Nanobody substitutions against an anti-sigma factor antagonist

The target is an anti-sigma factor antagonist from Flavobacteriales.

Target sequence: MSIEYTKQIENDIAVIKLVGKIIENQDGDGLLDEVDECTANGTNNFILNLKRLDYINSSGLNTFISILTKSRNAGGDTILCGINEKVSKLFLITKLNTLFTIVDNEQDAQNIFSKKLNI

Starting nanobody: QVQLVESGGGLVQAGGSLRLSCAASGRTFSILSMAWFRQAPGKEREFVAAVNINGYTRYADSVKGRFTISRDNAKNTVFLQMNSLKPEDTAVYYCAASDFNYYTSSESRFNYWGQGTQVTVSS

All structures and binding outcomes described here come from computation, and none has been measured.

1. Glycine in place of Asn101, in the binder's CDR3, is predicted to hurt binding. The asparagine rests against and hydrogen-bonds to target Thr101, while its backbone pairs with that of target Ile102. The variant cannot be placed reliably on the target. Glycine could still form backbone bonds, so the likely costs are the missing side chain and a floppier loop. Asn101 stays.

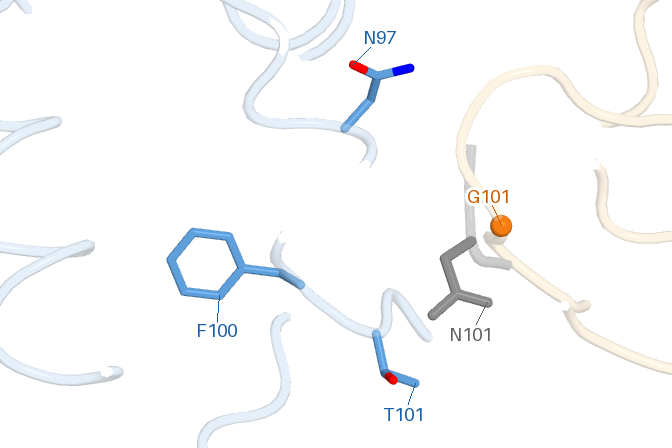
Glycine (orange) in place of binder Asn101 (gray), overlaid on the parent's pose, with target Asn97, Phe100 and Thr101 in blue. These views use one predicted model apiece and draw its polar contacts as dashes; the description keeps to bonds found in a majority of the models.

2. Asparagine in place of Ile53 in CDR2, together with threonine in place of Ser105 in CDR3, leaves predicted affinity about the same. Binder position 53 has no lasting contact before or after, and position 105 gives up only a faint touch on target Asp104. Little is at stake in these contacts, and neither substitution is kept.

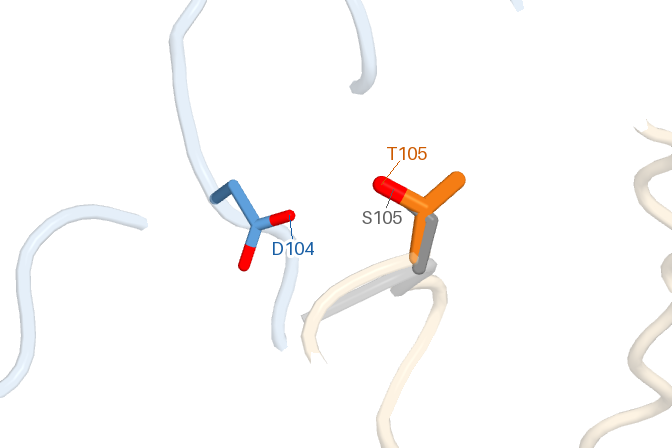
Threonine in place of binder Ser105, shown with target Asp104.

3. With phenylalanine in place of Tyr103 in CDR3, the binder is expected to associate less readily than the parent sequence. The tyrosine pairs its backbone with target Ile102, lies against target Val103, Asp108 and Ile112, and hydrogen-bonds to target Lys115. The variant has no dependable bound arrangement. Only the hydroxyl is removed, which suggests that this polar tip matters beside the target's charged residues. Tyr103 is retained.

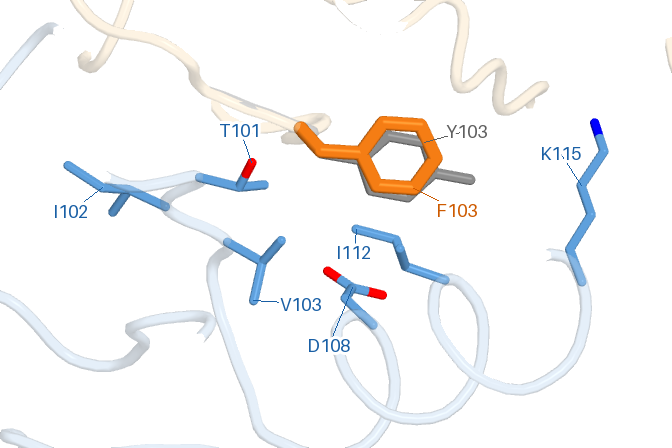
Phenylalanine in place of binder Tyr103, with target Ile102, Val103, Asp108, Ile112 and Lys115.

4. Glutamate in place of Asp99 and serine in place of Thr104, both in CDR3, seem not to matter for predicted binding. The longer glutamate keeps the backbone hydrogen bond with target Asn97 and also reaches target Leu92. Serine, which shares threonine's hydroxyl, still hydrogen-bonds to target Asp104. Preserving those bonds probably explains why the pair is tolerated. The parent sequence is unchanged.

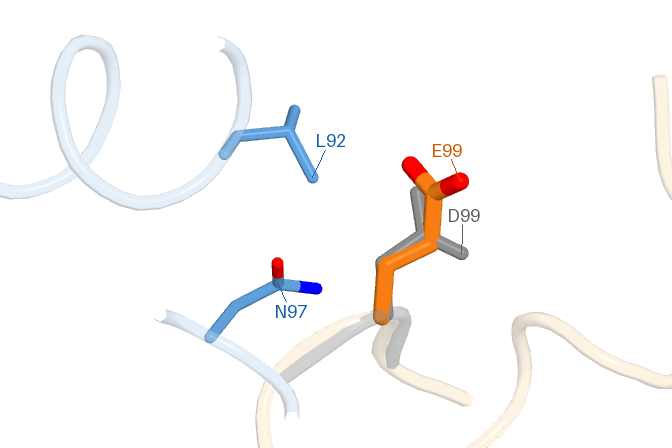
Glutamate in place of binder Asp99, with target Leu92 and Asn97.

5. Arginine in place of Tyr103 and aspartate in place of Arg109, both in CDR3, compromise modelled affinity. In the parent sequence, the tyrosine sits against target Val103, Asp108 and Ile112, and Arg109 forms a salt bridge with target Asp104. No trustworthy complex emerges for the variant. Losing the ring or bringing two acids together could each be responsible, and both substitutions are dropped.

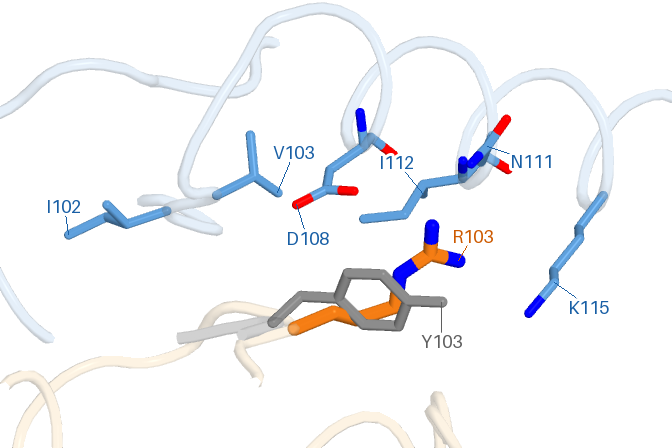
Arginine in place of binder Tyr103, overlaid on the parent's pose, with target Val103, Asp108, Ile112 and Lys115.

6. A variant with tyrosine in place of Asn101 and lysine in place of Tyr103 is predicted to associate less readily than the parent sequence. Both original CDR3 residues pair their backbones with target Ile102, and without them the binder's placement becomes uncertain. A bulky ring at 101 or a flexible, charged chain at 103 may upset that pairing, though their effects cannot be separated. Neither is carried forward.

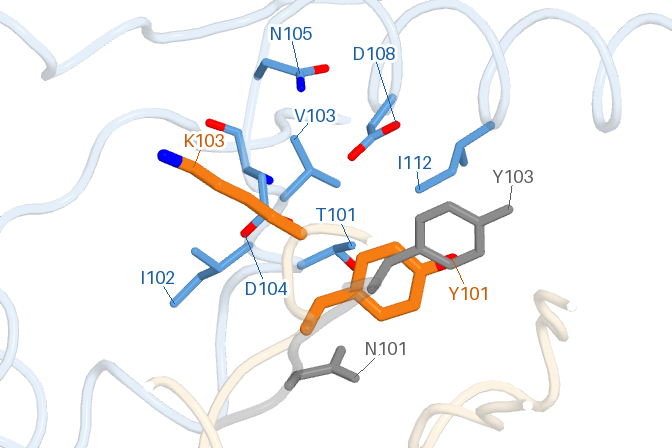
Tyrosine and lysine in place of binder Asn101 and Tyr103, overlaid on the parent's pose, with target Thr101, Ile102, Asp108 and Ile112.

7. Lysine in place of Arg109 in CDR3 appears to help computed binding. The salt bridge with target Asp104 dwindles to a glancing contact. Elsewhere, binder Asn52 gains a hydrogen bond to target Thr101, while binder Asn101 loses its own bond to that residue and settles against target Phe100. Lysine keeps the positive charge with a smaller head group, so the benefit may come from letting the loops resettle. Lys109 joins the parent sequence.

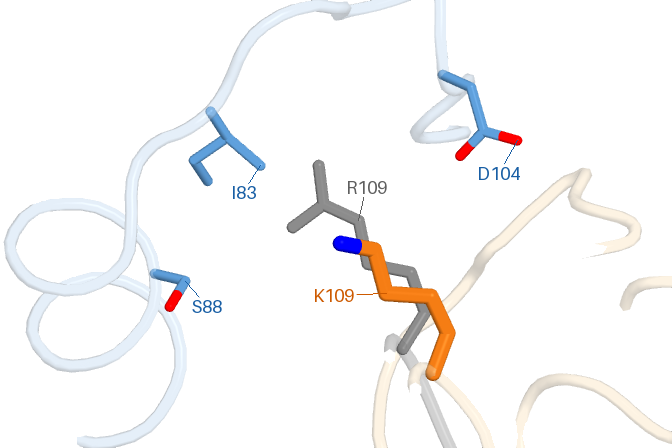
Lysine in place of binder Arg109, with target Ile83, Ser88 and Asp104.

8. Lysine in place of Arg58 in CDR2 boosts predicted affinity for the target. Either side chain forms a salt bridge with target Asp108, so a positive charge still faces this acidic spot on the helix. The contacts do not reveal why lysine does better. Lys58 is carried forward.

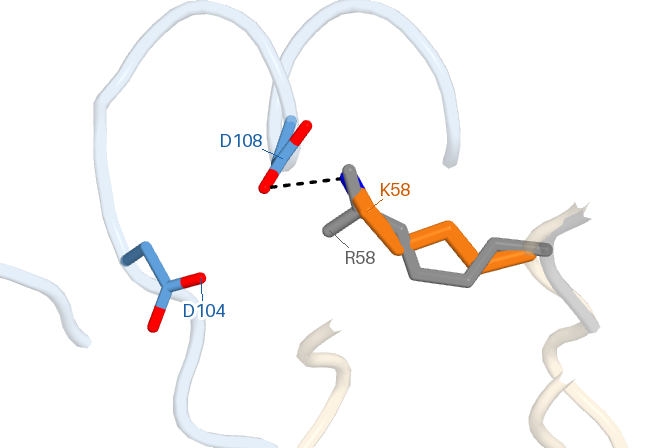
Lysine in place of binder Arg58, with target Asp104 and Asp108.

9. With isoleucine in place of Tyr102 in CDR3, the binder is expected to associate far less readily than the parent sequence. The tyrosine leans on target Ile102, whereas the variant finds no convincing position. Hydrophobic character alone is apparently insufficient: isoleucine lacks the broad ring, and its branching near the backbone may disturb the bonded neighbours on either side. Tyr102 stays.

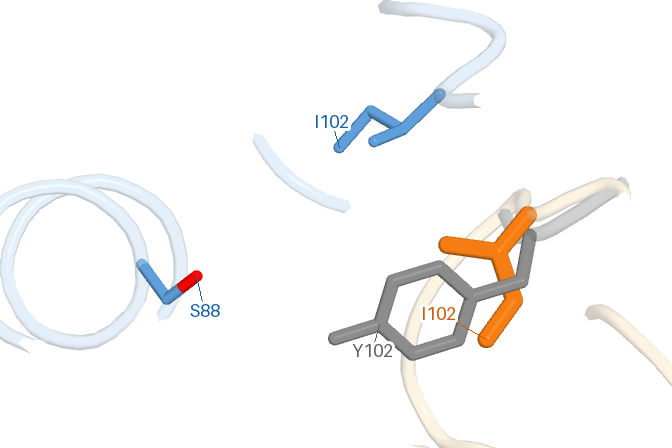
Isoleucine in place of binder Tyr102, with target Ser88 and Ile102.

10. Leucine in place of Asn52 in CDR2 seems to hurt modelled binding. Leucine is similar in size but has no amide, and the hydrogen bond to target Thr101 gives way to a marginal contact. Binder Phe100 gains packing against target Ile102, but binder Tyr56 leaves target Lys116, and binder Asn101 loses its backbone bond with target Asn97 and its contact with target Phe100. Asn52 may therefore help align both loops, and it is retained.

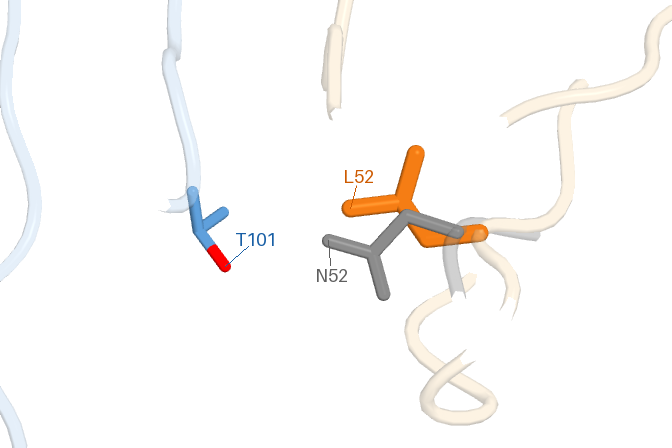
Leucine in place of binder Asn52, with target Thr101.

11. Glutamate in place of Ser105 in CDR3 is predicted to leave affinity about where it was. Both residues only graze target Asp104. Two nearby acids might repel, but at this edge of the interface the glutamate can perhaps turn toward solvent. The parent sequence keeps serine.

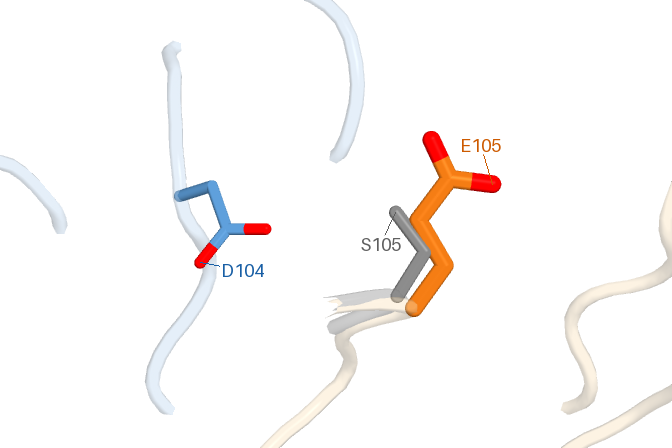
Glutamate in place of binder Ser105, with target Asp104.

12. Threonine in place of Ser105, this time alone, gives a variant computed to associate less readily than the parent sequence. The light touch on target Asp104 is unchanged, so the contacts offer no explanation. Variant 2 tolerates this substitution alongside another and in an earlier parent, which suggests that its effect depends on the surrounding sequence. Ser105 remains.

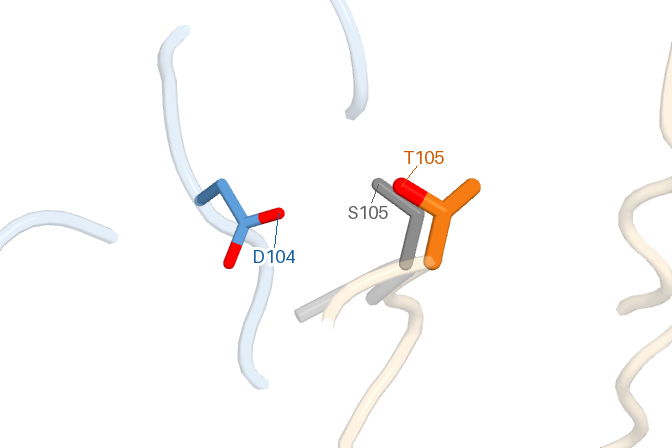
Threonine in place of binder Ser105, beside target Asp104.

13. Proline in place of Leu32 in CDR1 and proline in place of Asn54 in CDR2 are together predicted to help binding. Pro32 rests on target Thr98 as leucine does. Pro54 gives up the hydrogen bond to target Thr101 and merely brushes that residue and target Asp77, while binder Asn101 gains contact with target Thr98. Proline restricts the backbone and may hold the loops in a suitable shape, although neither substitution can be credited alone. Both enter the parent sequence.

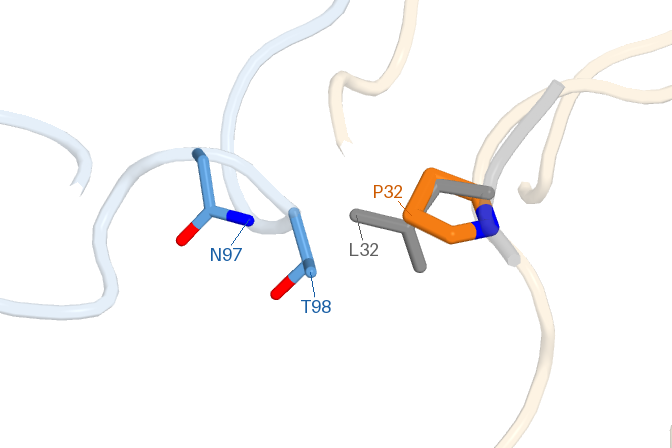
Proline in place of binder Leu32, with target Asn97 and Thr98.

14. Arginine in place of Tyr56 in CDR2 severely compromises predicted affinity. The tyrosine hydrogen-bonds to target Asp77 and lies across target Thr101, Ile112 and Lys116. Arginine makes a salt bridge with Asp77 and a hydrogen bond to Thr101, but of that packing it keeps only Ile112. Binder Asn52 also loses its bond to target Thr101, and binder Lys58 and Tyr103 both lose their hold on target Asp108. The new charge pair apparently cannot repay the loss of the ring and these neighbouring contacts. Tyr56 stays.

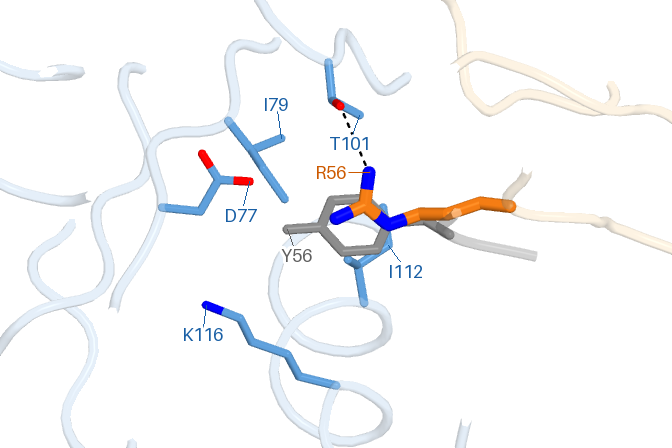
Arginine in place of binder Tyr56, with target Asp77, Ile79, Thr101, Ile112 and Lys116.

15. With methionine in place of Phe100 in CDR3, the binder is expected to associate more readily than the parent sequence. Phenylalanine contacts target Ser88, Leu92 and Asn97; methionine keeps the first two and trades Asn97 for target Phe91. Next door, binder Asn101 gains a hydrogen bond to the backbone of target Phe100. A flexible hydrophobic chain may follow this helical surface better than a rigid ring does. Met100 is kept.

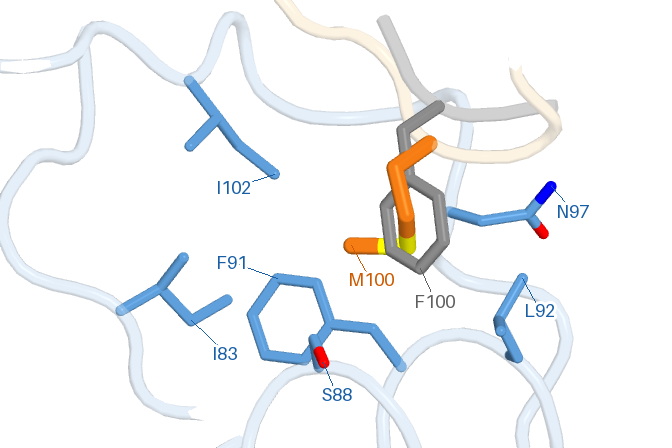
Methionine in place of binder Phe100, with target Ser88, Phe91, Leu92 and Asn97.

The best design overall is variant 15, which carries Pro32, Pro54, Lys58, Met100 and Lys109. It is predicted to bind far better than the starting nanobody, and its interface is modelled with confidence.

Final sequence: QVQLVESGGGLVQAGGSLRLSCAASGRTFSIPSMAWFRQAPGKEREFVAAVNIPGYTKYADSVKGRFTISRDNAKNTVFLQMNSLKPEDTAVYYCAASDMNYYTSSESKFNYWGQGTQVTVSS

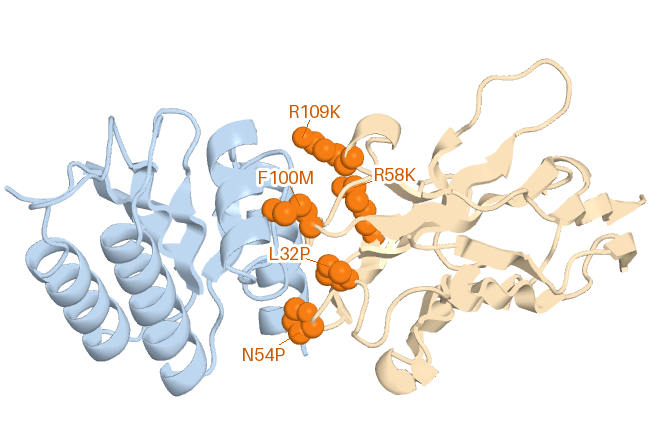
The whole final complex, with the target in pale blue, the binder in pale orange and side chains that differ from the start as orange spheres.

The predictions favor a binder whose CDR3 pairs its backbone with target Ile102 through Asn101 and Tyr103, with the ring of Tyr102 between them. Binder Asn101 also bonds to the backbone of target Asn97, Thr98 and Phe100, while Tyr103 covers target Val103, Asp108 and Ile112. At binder position 100, a flexible hydrophobic side chain suits target Phe91 and Leu92. Binder positions 99 and 104, which bond to target Asn97 and Asp104, tolerate a conservative pair of substitutions.

In CDR2, the predictions favor an amide at 52 for target Thr101, a tyrosine at 56 that both packs and hydrogen-bonds, and a positive charge at 58 facing target Asp108. Lysine is preferred to arginine at binder positions 58 and 109, and prolines at 32 and 54 are favored as a pair. The changes to avoid are those tried at binder Asn101, Tyr102 and Tyr103, even the removal of one hydroxyl, along with leucine at 52 and arginine at 56. Binder position 105 offers no predicted gain, and threonine there can be a liability. Judge each substitution by the whole interface, since predicted binding can improve when a salt bridge is lost and fall sharply when a new one forms.